Q: What are the two proteins, and how does the starting design sit?

The target, a MoaD/ThiS family protein from Bacteroidota: MELTIKYFGMLAEVTKCGEEKLDCAAKTIEELLDFLFVKYPDLKGKEFKVAQGQEFVSLEAPLAETELVLLPPFSGG

The starting minibinder: NSSAMVRAAIRLFSLIDKLAEERGGIVDVQPELYESGSVDLAVGPKSPKVSQATVDRIADELVELLRKNGFPVRRVPQ

Computed backbone of the complex, before any changes:
């Protein structure tokens, strides 16, 4: 299925894009990230959160939307 | 709630990344977003070639842009 991934800040610098479309067979967030880490090895060393459907999601969550967002750390309350 | 924070973070980074790229991608920007919706913004040069005057000018533009778009913002030291 075709998936849109958005990257921000330092993450976009690693991927050299703010957005990309992937034809991906991953079924969970963890499987998707494993694929991305092969494609972008330097992403593996970065801290980020994954958002799907306007919610932060865990690694075990199913890939349920056609859009995902990787957000760099923002601390605070 | 979590949904509001995700939306705010996406919006915040979208605005920051767009302006930073429009200004040559020569500054590092590190936002801190609070549950109140307020932002502490640290801005510095990506290289020693970037003058403090240039950094300060871009930081002022970022602060103005973020405030215009609903984020109470203050600039903080790097």
């Amino acid at each position: 299925m075709e998936l849109t991934i958005k990257y921000f800040g330092m993450l976009a610098e690693v991927t050299k894009c703010g957005e990309e479309k992937l034809d991906c067979a991953a079924k969970t967030i963890e499987e998707l990230l494993d694929f991305l880490f092969v494609k972008y090895p330097d992403l593996k060393g970065k801290e980020f959160k994954v958002a799907q459907g306007q919610e932060f999601v865990s690694l075990e969550a199913p890939l349920a939307e056609t859009e995902l967002v990787l957000l760099p750390p923002f601390s605070g309350g | 709630n979590s949904s509001a924070m995700v939306r705010a973070a996406i919006r915040l980074f979208s605005l920051i990344d767009k302006l930073a790229e429009e200004r040559g991608g020569i500054v590092d920007v590190q936002p801190e977003l609070y549950e109140s919706g307020s932002v502490d913004l640290a801005v510095g040069p990506k290289s020693p070639k970037v003058s403090q005057a240039t950094v300060d000018r871009i930081a002022d533009e970022l602060v103005e842009l973020l405030r215009k778009n609903g984020f109470p913002v203050r600039r903080v030291p790097q």

A: Every structure and binding effect described here is a computational prediction, not a measurement. The binder's first helix lays M5, V6, A9, I10 and F13 against a largely nonpolar target surface that includes F8, A51, F56, V69, L71 and F74. The binder's first strand runs beside the target's tail, F74 to G76, and binder K46 forms a salt bridge with target E13.

Q: The first step is V6→I + S14→W, both in the first helix. Binder V6 rests against target A51, Q54, E55 and F56, while S14 only grazes target F8. What happens?

A: The pair scores below the starting design. I6 keeps valine's partners and W14 leans on F8, but binder F13 loses target L71. The bulky tryptophan may disturb its neighbor, though this step cannot separate the edits.

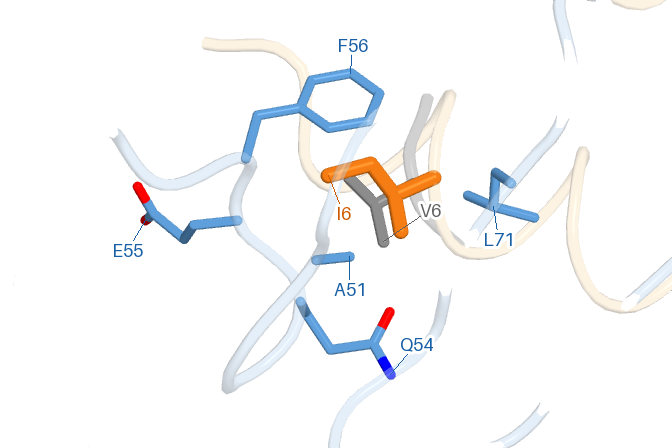
V6→I beside target A51, Q54, E55 and F56, with the old side chain gray, the new one orange and target residues blue. Each close-up shows one of several predicted models, with close polar atoms joined by dashes; the text counts only contacts that most of the models share.

Q: What about L33→V, in the strand, where leucine lies against target F74?

A: The modelled interface deteriorates. Valine still touches F74 and makes a backbone hydrogen bond with target S75, but binder F13 loses F74, and the D17 hydrogen bond and K46 salt bridge disappear. The shorter, branched side chain probably shifts the tail at a cost elsewhere.

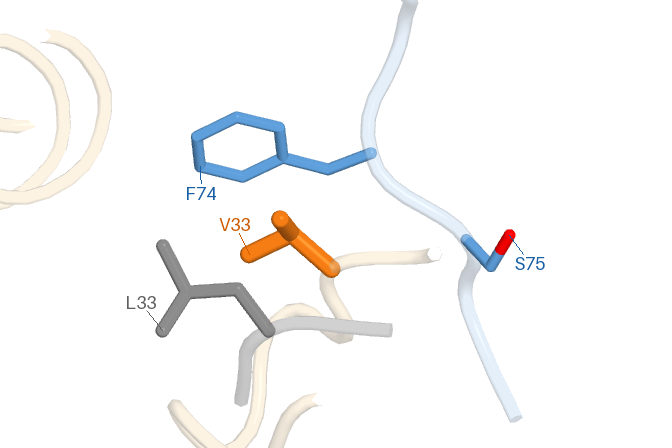
L33→V with target F74 and S75.

Q: Binder D17, in the first helix, hydrogen-bonds to the backbone of target G9. How does D17→G fare?

A: It is disfavored by the calculation. Glycine makes no steady target contact, so a polar anchor is gone, and its flexibility may also loosen the helix.

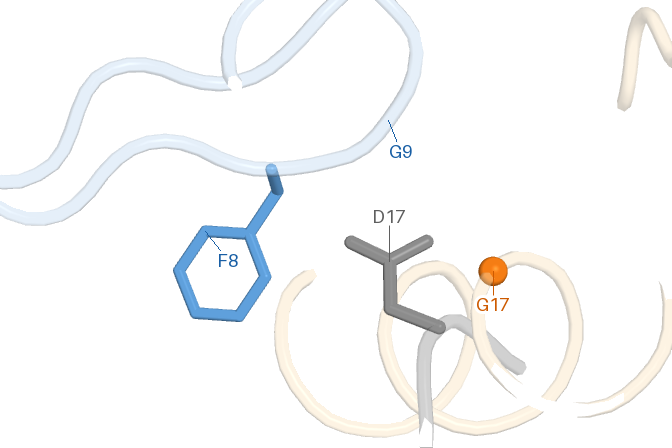
D17→G near target F8 and G9.

Q: And V6→Y, putting a ring where valine meets target A51 and Q54 to F56?

A: That scores below the current lead, still the starting design. Tyrosine reaches target V69 and L71 but gives up E55, and binder R7 loses target Q54. The ring may be too large to let the helix sit as before.

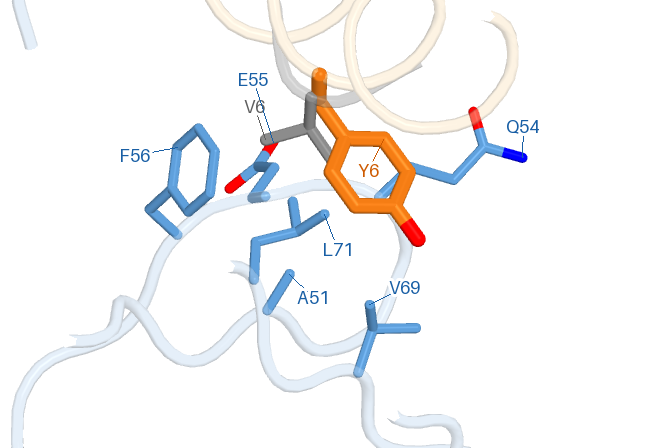
V6→Y among target A51, Q54, F56, V69 and L71.

Q: D17→E lengthens the acid that bonds to target G9. What follows?

A: The modelled interface deteriorates sharply. Glutamate keeps the hydrogen bond and even touches target F8, so the contacts do not explain the drop. Holding a longer, more flexible charged group beside a nonpolar ring could be costly.

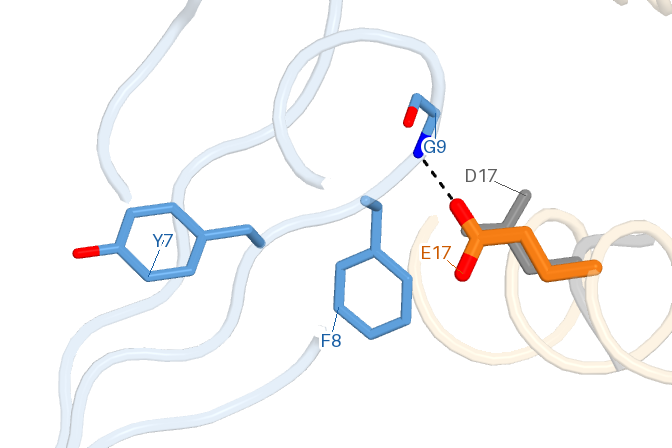
D17→E with target Y7, F8 and G9.

Q: Binder S2, at the start of the helix, only brushes target Q54, E55 and F56. What does S2→A do?

A: The calculation sees essentially no difference, and serine stays. Alanine just grazes E55, suggesting that this position contributes little here.

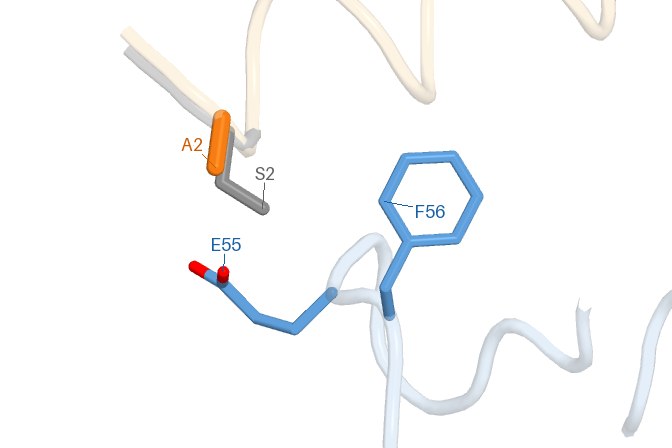
S2→A near target E55 and F56.

Q: Its neighbor S3 hydrogen-bonds to the backbone of target Q54. How about S3→L?

A: This edit is disfavored. Leucine rests against Q54 but cannot make the side-chain hydrogen bond, and binder E32 loses target S75. A small polar residue seems better suited to this edge.

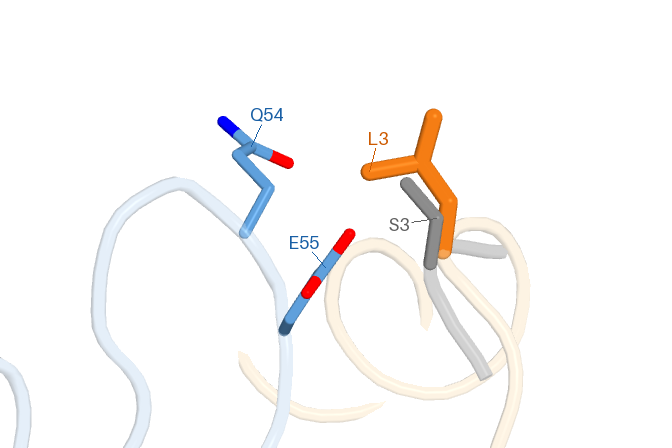
S3→L beside target Q54 and E55.

Q: Next is I10→G + L33→E. Helix residue I10 touches target V69 and L71, and strand residue L33 touches target F74.

A: The pair scores far below the current lead, and no reliable bound arrangement is predicted. Glycine removes a nonpolar side chain, while glutamate brings charge to an aromatic contact. Either could be responsible.

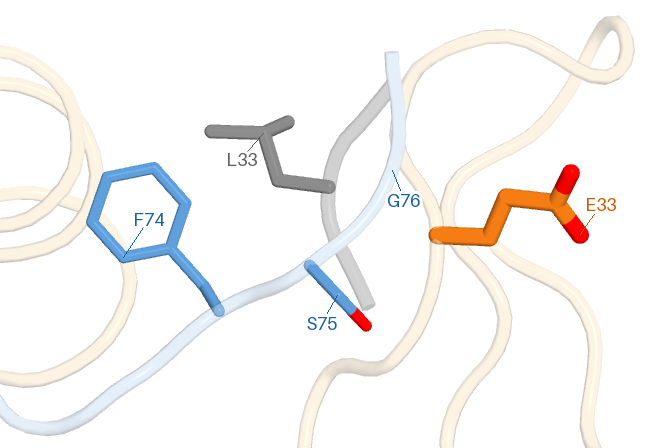
L33→E with target F74, S75 and G76, the variant laid onto the earlier design's pose.

Q: E32→K reverses a charge on the strand, where glutamate lies against target S75 and G76. What is the result?

A: The calculation favors it, and it becomes the current lead. K32 rests against G76, and binder L33 gains a backbone hydrogen bond with that glycine, suggesting better pairing of strand and tail. Positive charge may also suit this acidic target, although K32 forms no salt bridge.

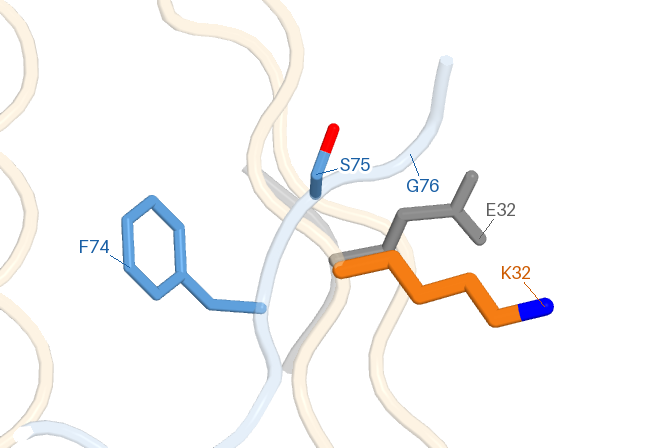
E32→K alongside target F74, S75 and G76.

Q: Binder F13 sits among target F8, L71, P72 and F74. What comes of F13→H?

A: The modelled interface deteriorates badly. Histidine keeps F8 and P72 but loses L71 and F74, and binder L33 loses its backbone bonds to target F74 and G76. The larger, less polar phenyl ring probably both fills this hollow and steadies the tail.

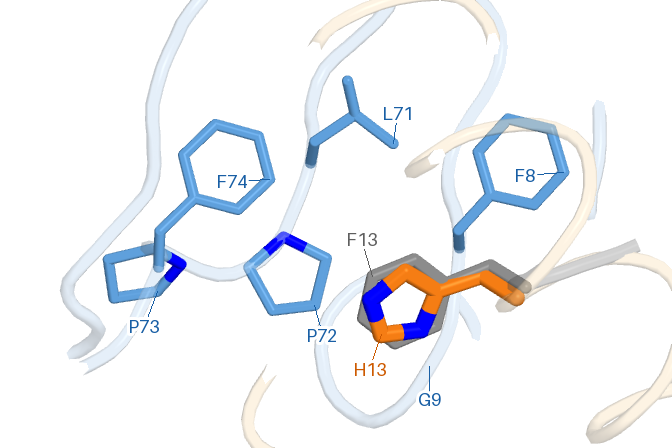
F13→H among target F8, L71, P72 and F74.

Q: Now S2→N + A9→Q, both in the helix. In the current lead, S2 hydrogen-bonds to target E55, and A9 meets target L71 and F74.

A: They are strongly disfavored, and the prediction cannot place the binder with confidence. A long polar glutamine plausibly crowds the nonpolar space that alanine occupies, but the asparagine may contribute too.

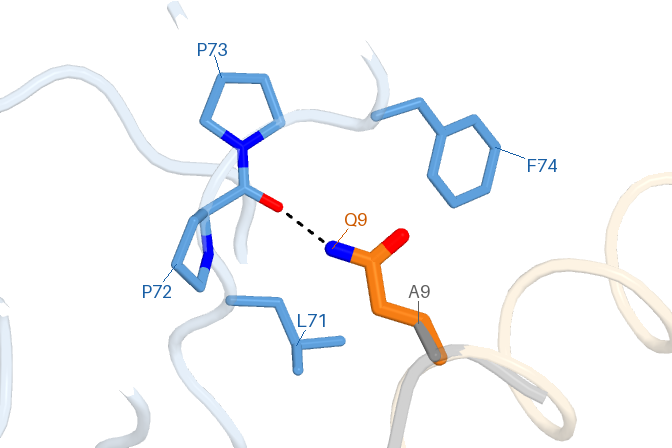
A9→Q near target L71, P72, P73 and F74.

Q: What about V6→I alone, at the contact with target A51, Q54, E55 and F56?

A: It scores above the current lead and is carried forward with K32. Isoleucine keeps the same partners, though binder S3 loses its bond to target Q54 and binder A9 loses target L71. The contacts do not explain the gain, but one extra carbon may fill the site without tyrosine's bulk. This casts suspicion on S14→W in the first step, although that design also lacked K32.

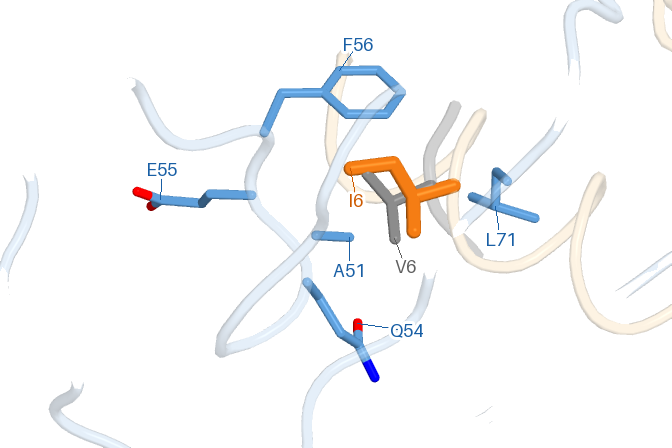
V6→I with target A51, Q54, E55, F56 and L71.

Q: How does D17→T + K32→Y compare? D17 bonds to the backbone of target G9, and K32 touches target G76.

A: The combination is disfavored. Both contacts survive, and binder Q30 gains a hydrogen bond to the backbone of target P73, but binder I6 loses target A51. That loss or the removed charges could matter, and neither edit can be singled out.

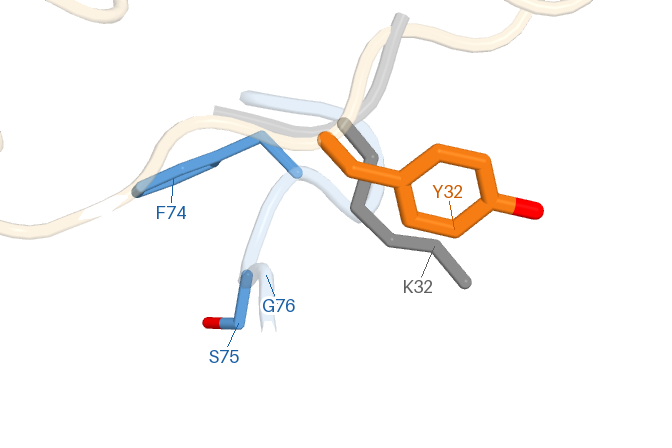
K32→Y beside target F74, S75 and G76.

Q: Take Y34→L + K46→R. Strand residue Y34 lies against target G76, and loop residue K46 pairs with target E13.

A: This variant falls far below the current lead. Arginine preserves the salt bridge, whereas leucine has no steady target contact. Losing a flat ring against glycine is a plausible cause, though arginine's different shape could also count.

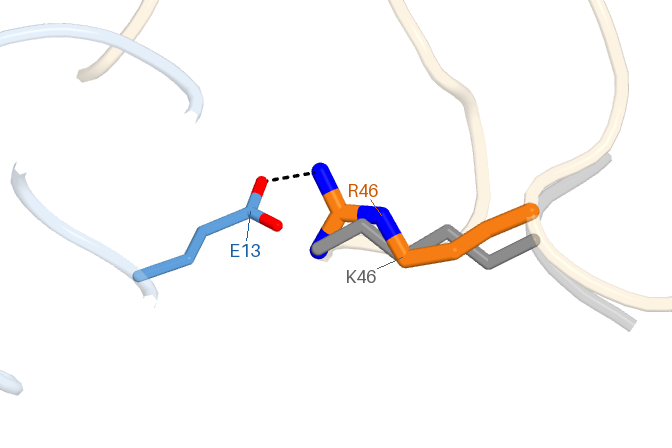
K46→R with target E13.

Q: In the current lead, L33 touches target F74 and makes backbone bonds with F74 and G76. What does L33→V do in this setting?

A: The calculation disfavors it heavily. Valine still touches F74, but its backbone bonds to S75 instead, as does that of binder E35. Binder F13 loses F74, K32 loses G76 and I6 loses A51. The tail appears to slip out of register, which the new bonds do not seem to offset.

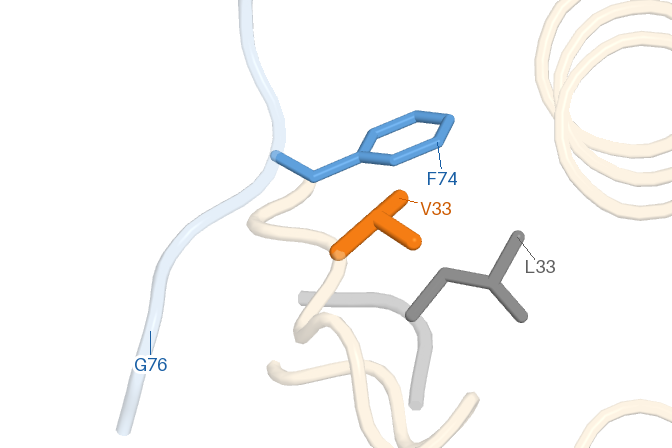
L33→V with target F74 and G76.

Q: And K32→Q + L33→W, replacing the residues that hold target G76 and F74?

A: The modelled interface deteriorates markedly. Q32 hydrogen-bonds to target S75, and W33 touches F74 but pairs its backbone with S75, while binder F13 again loses F74. The resemblance to valine suggests that leucine's particular shape sets the register, though glutamine's share is unknown.

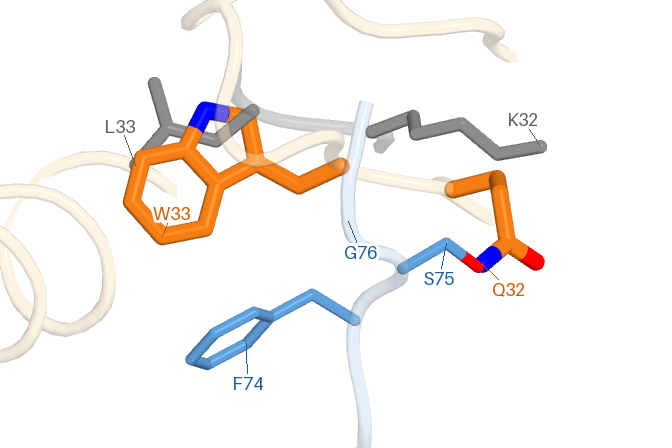
K32→Q + L33→W along target F74, S75 and G76.

Q: What of P31→V + K32→E? On the strand, P31 lightly touches target P73 and F74, and K32 rests on target G76.

A: Together they score well below the current lead. Valine remains a marginal contact, and glutamate merely brushes S75. Undoing the earlier charge reversal likely hurts, and losing proline's rigidity may add to it.

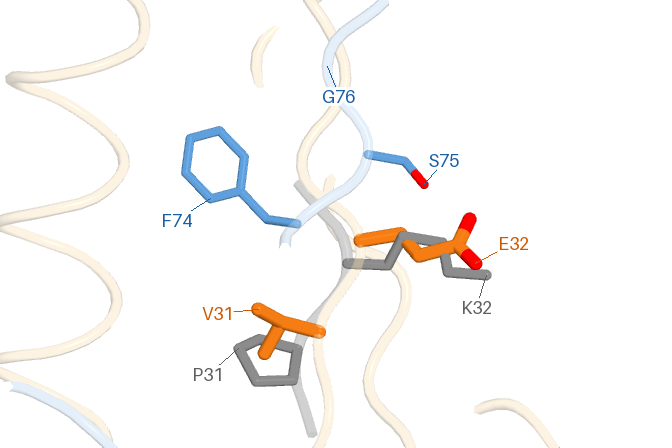
P31→V + K32→E near target F74, S75 and G76.

Q: K32→I puts a branched, uncharged residue at that G76 contact. How does it fare?

A: It is disfavored. Isoleucine only skims target F74, S75 and G76. Lysine's combination of reach and positive charge seems to suit the tail better.

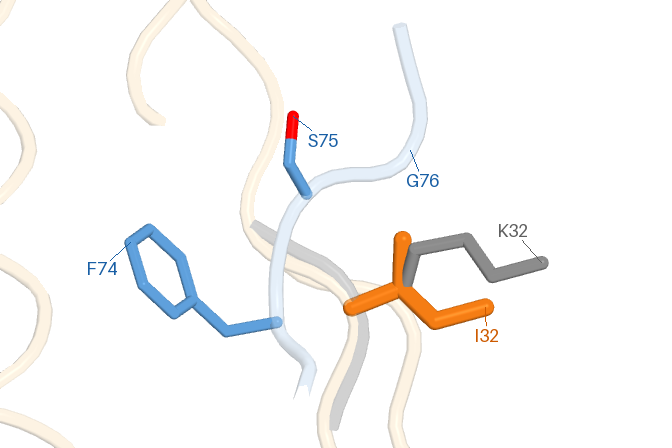
K32→I next to target F74, S75 and G76.

Q: Consider G25→R + L65→V, in a binder loop and the second helix respectively. Neither original residue has a steady target contact.

A: The modelled interface improves, and both edits are kept. R25 forms a salt bridge with target E13, while V65 still makes no steady contact. The new charge pair is the likelier explanation, but no variant isolates it.

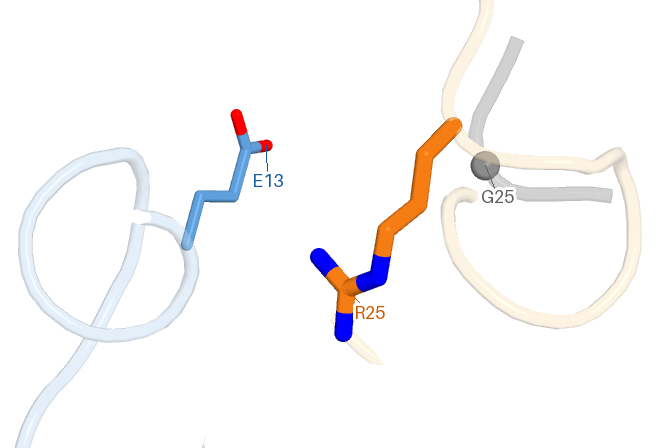
G25→R with target E13.

Q: Which design comes out best overall?

A: The one carrying V6→I + G25→R + E32→K + L65→V, which scores far above the start and has a confidently predicted interface.

Its sequence: NSSAMIRAAIRLFSLIDKLAEERGRIVDVQPKLYESGSVDLAVGPKSPKVSQATVDRIADELVEVLRKNGFPVRRVPQ

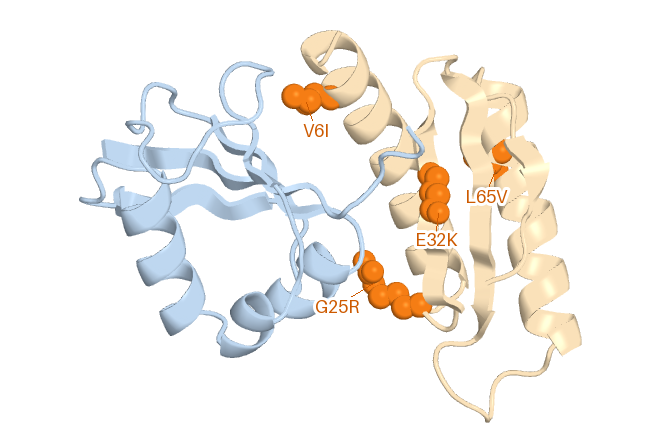
The whole final complex, with the target pale blue, the binder pale orange and the side chains that differ from the start as orange spheres.

Q: What does this target want from a binder?

A: The predictions favor a helix with closely fitted nonpolar side chains: isoleucine at 6 against target A51 and F56, and phenylalanine at 13 among target F8, L71, P72 and F74. Small A9 and nonpolar I10 look worth keeping, though each changes only in paired edits. At the edges, they favor short polar residues, S3 for target Q54 and D17 for the backbone of target G9.

Along the target's tail, they favor K32 and L33, with the leucine's backbone paired to target F74 and G76, and probably the ring of Y34. Near target E13, the best design offers positive charge from R25 and K46.

The calculations argue against tyrosine at 6, histidine at 13, leucine at 3, glycine or glutamate at 17, glutamate or isoleucine at 32, and replacements at 33 that shift the pairing toward target S75. Added contacts often fail to help when existing ones are displaced.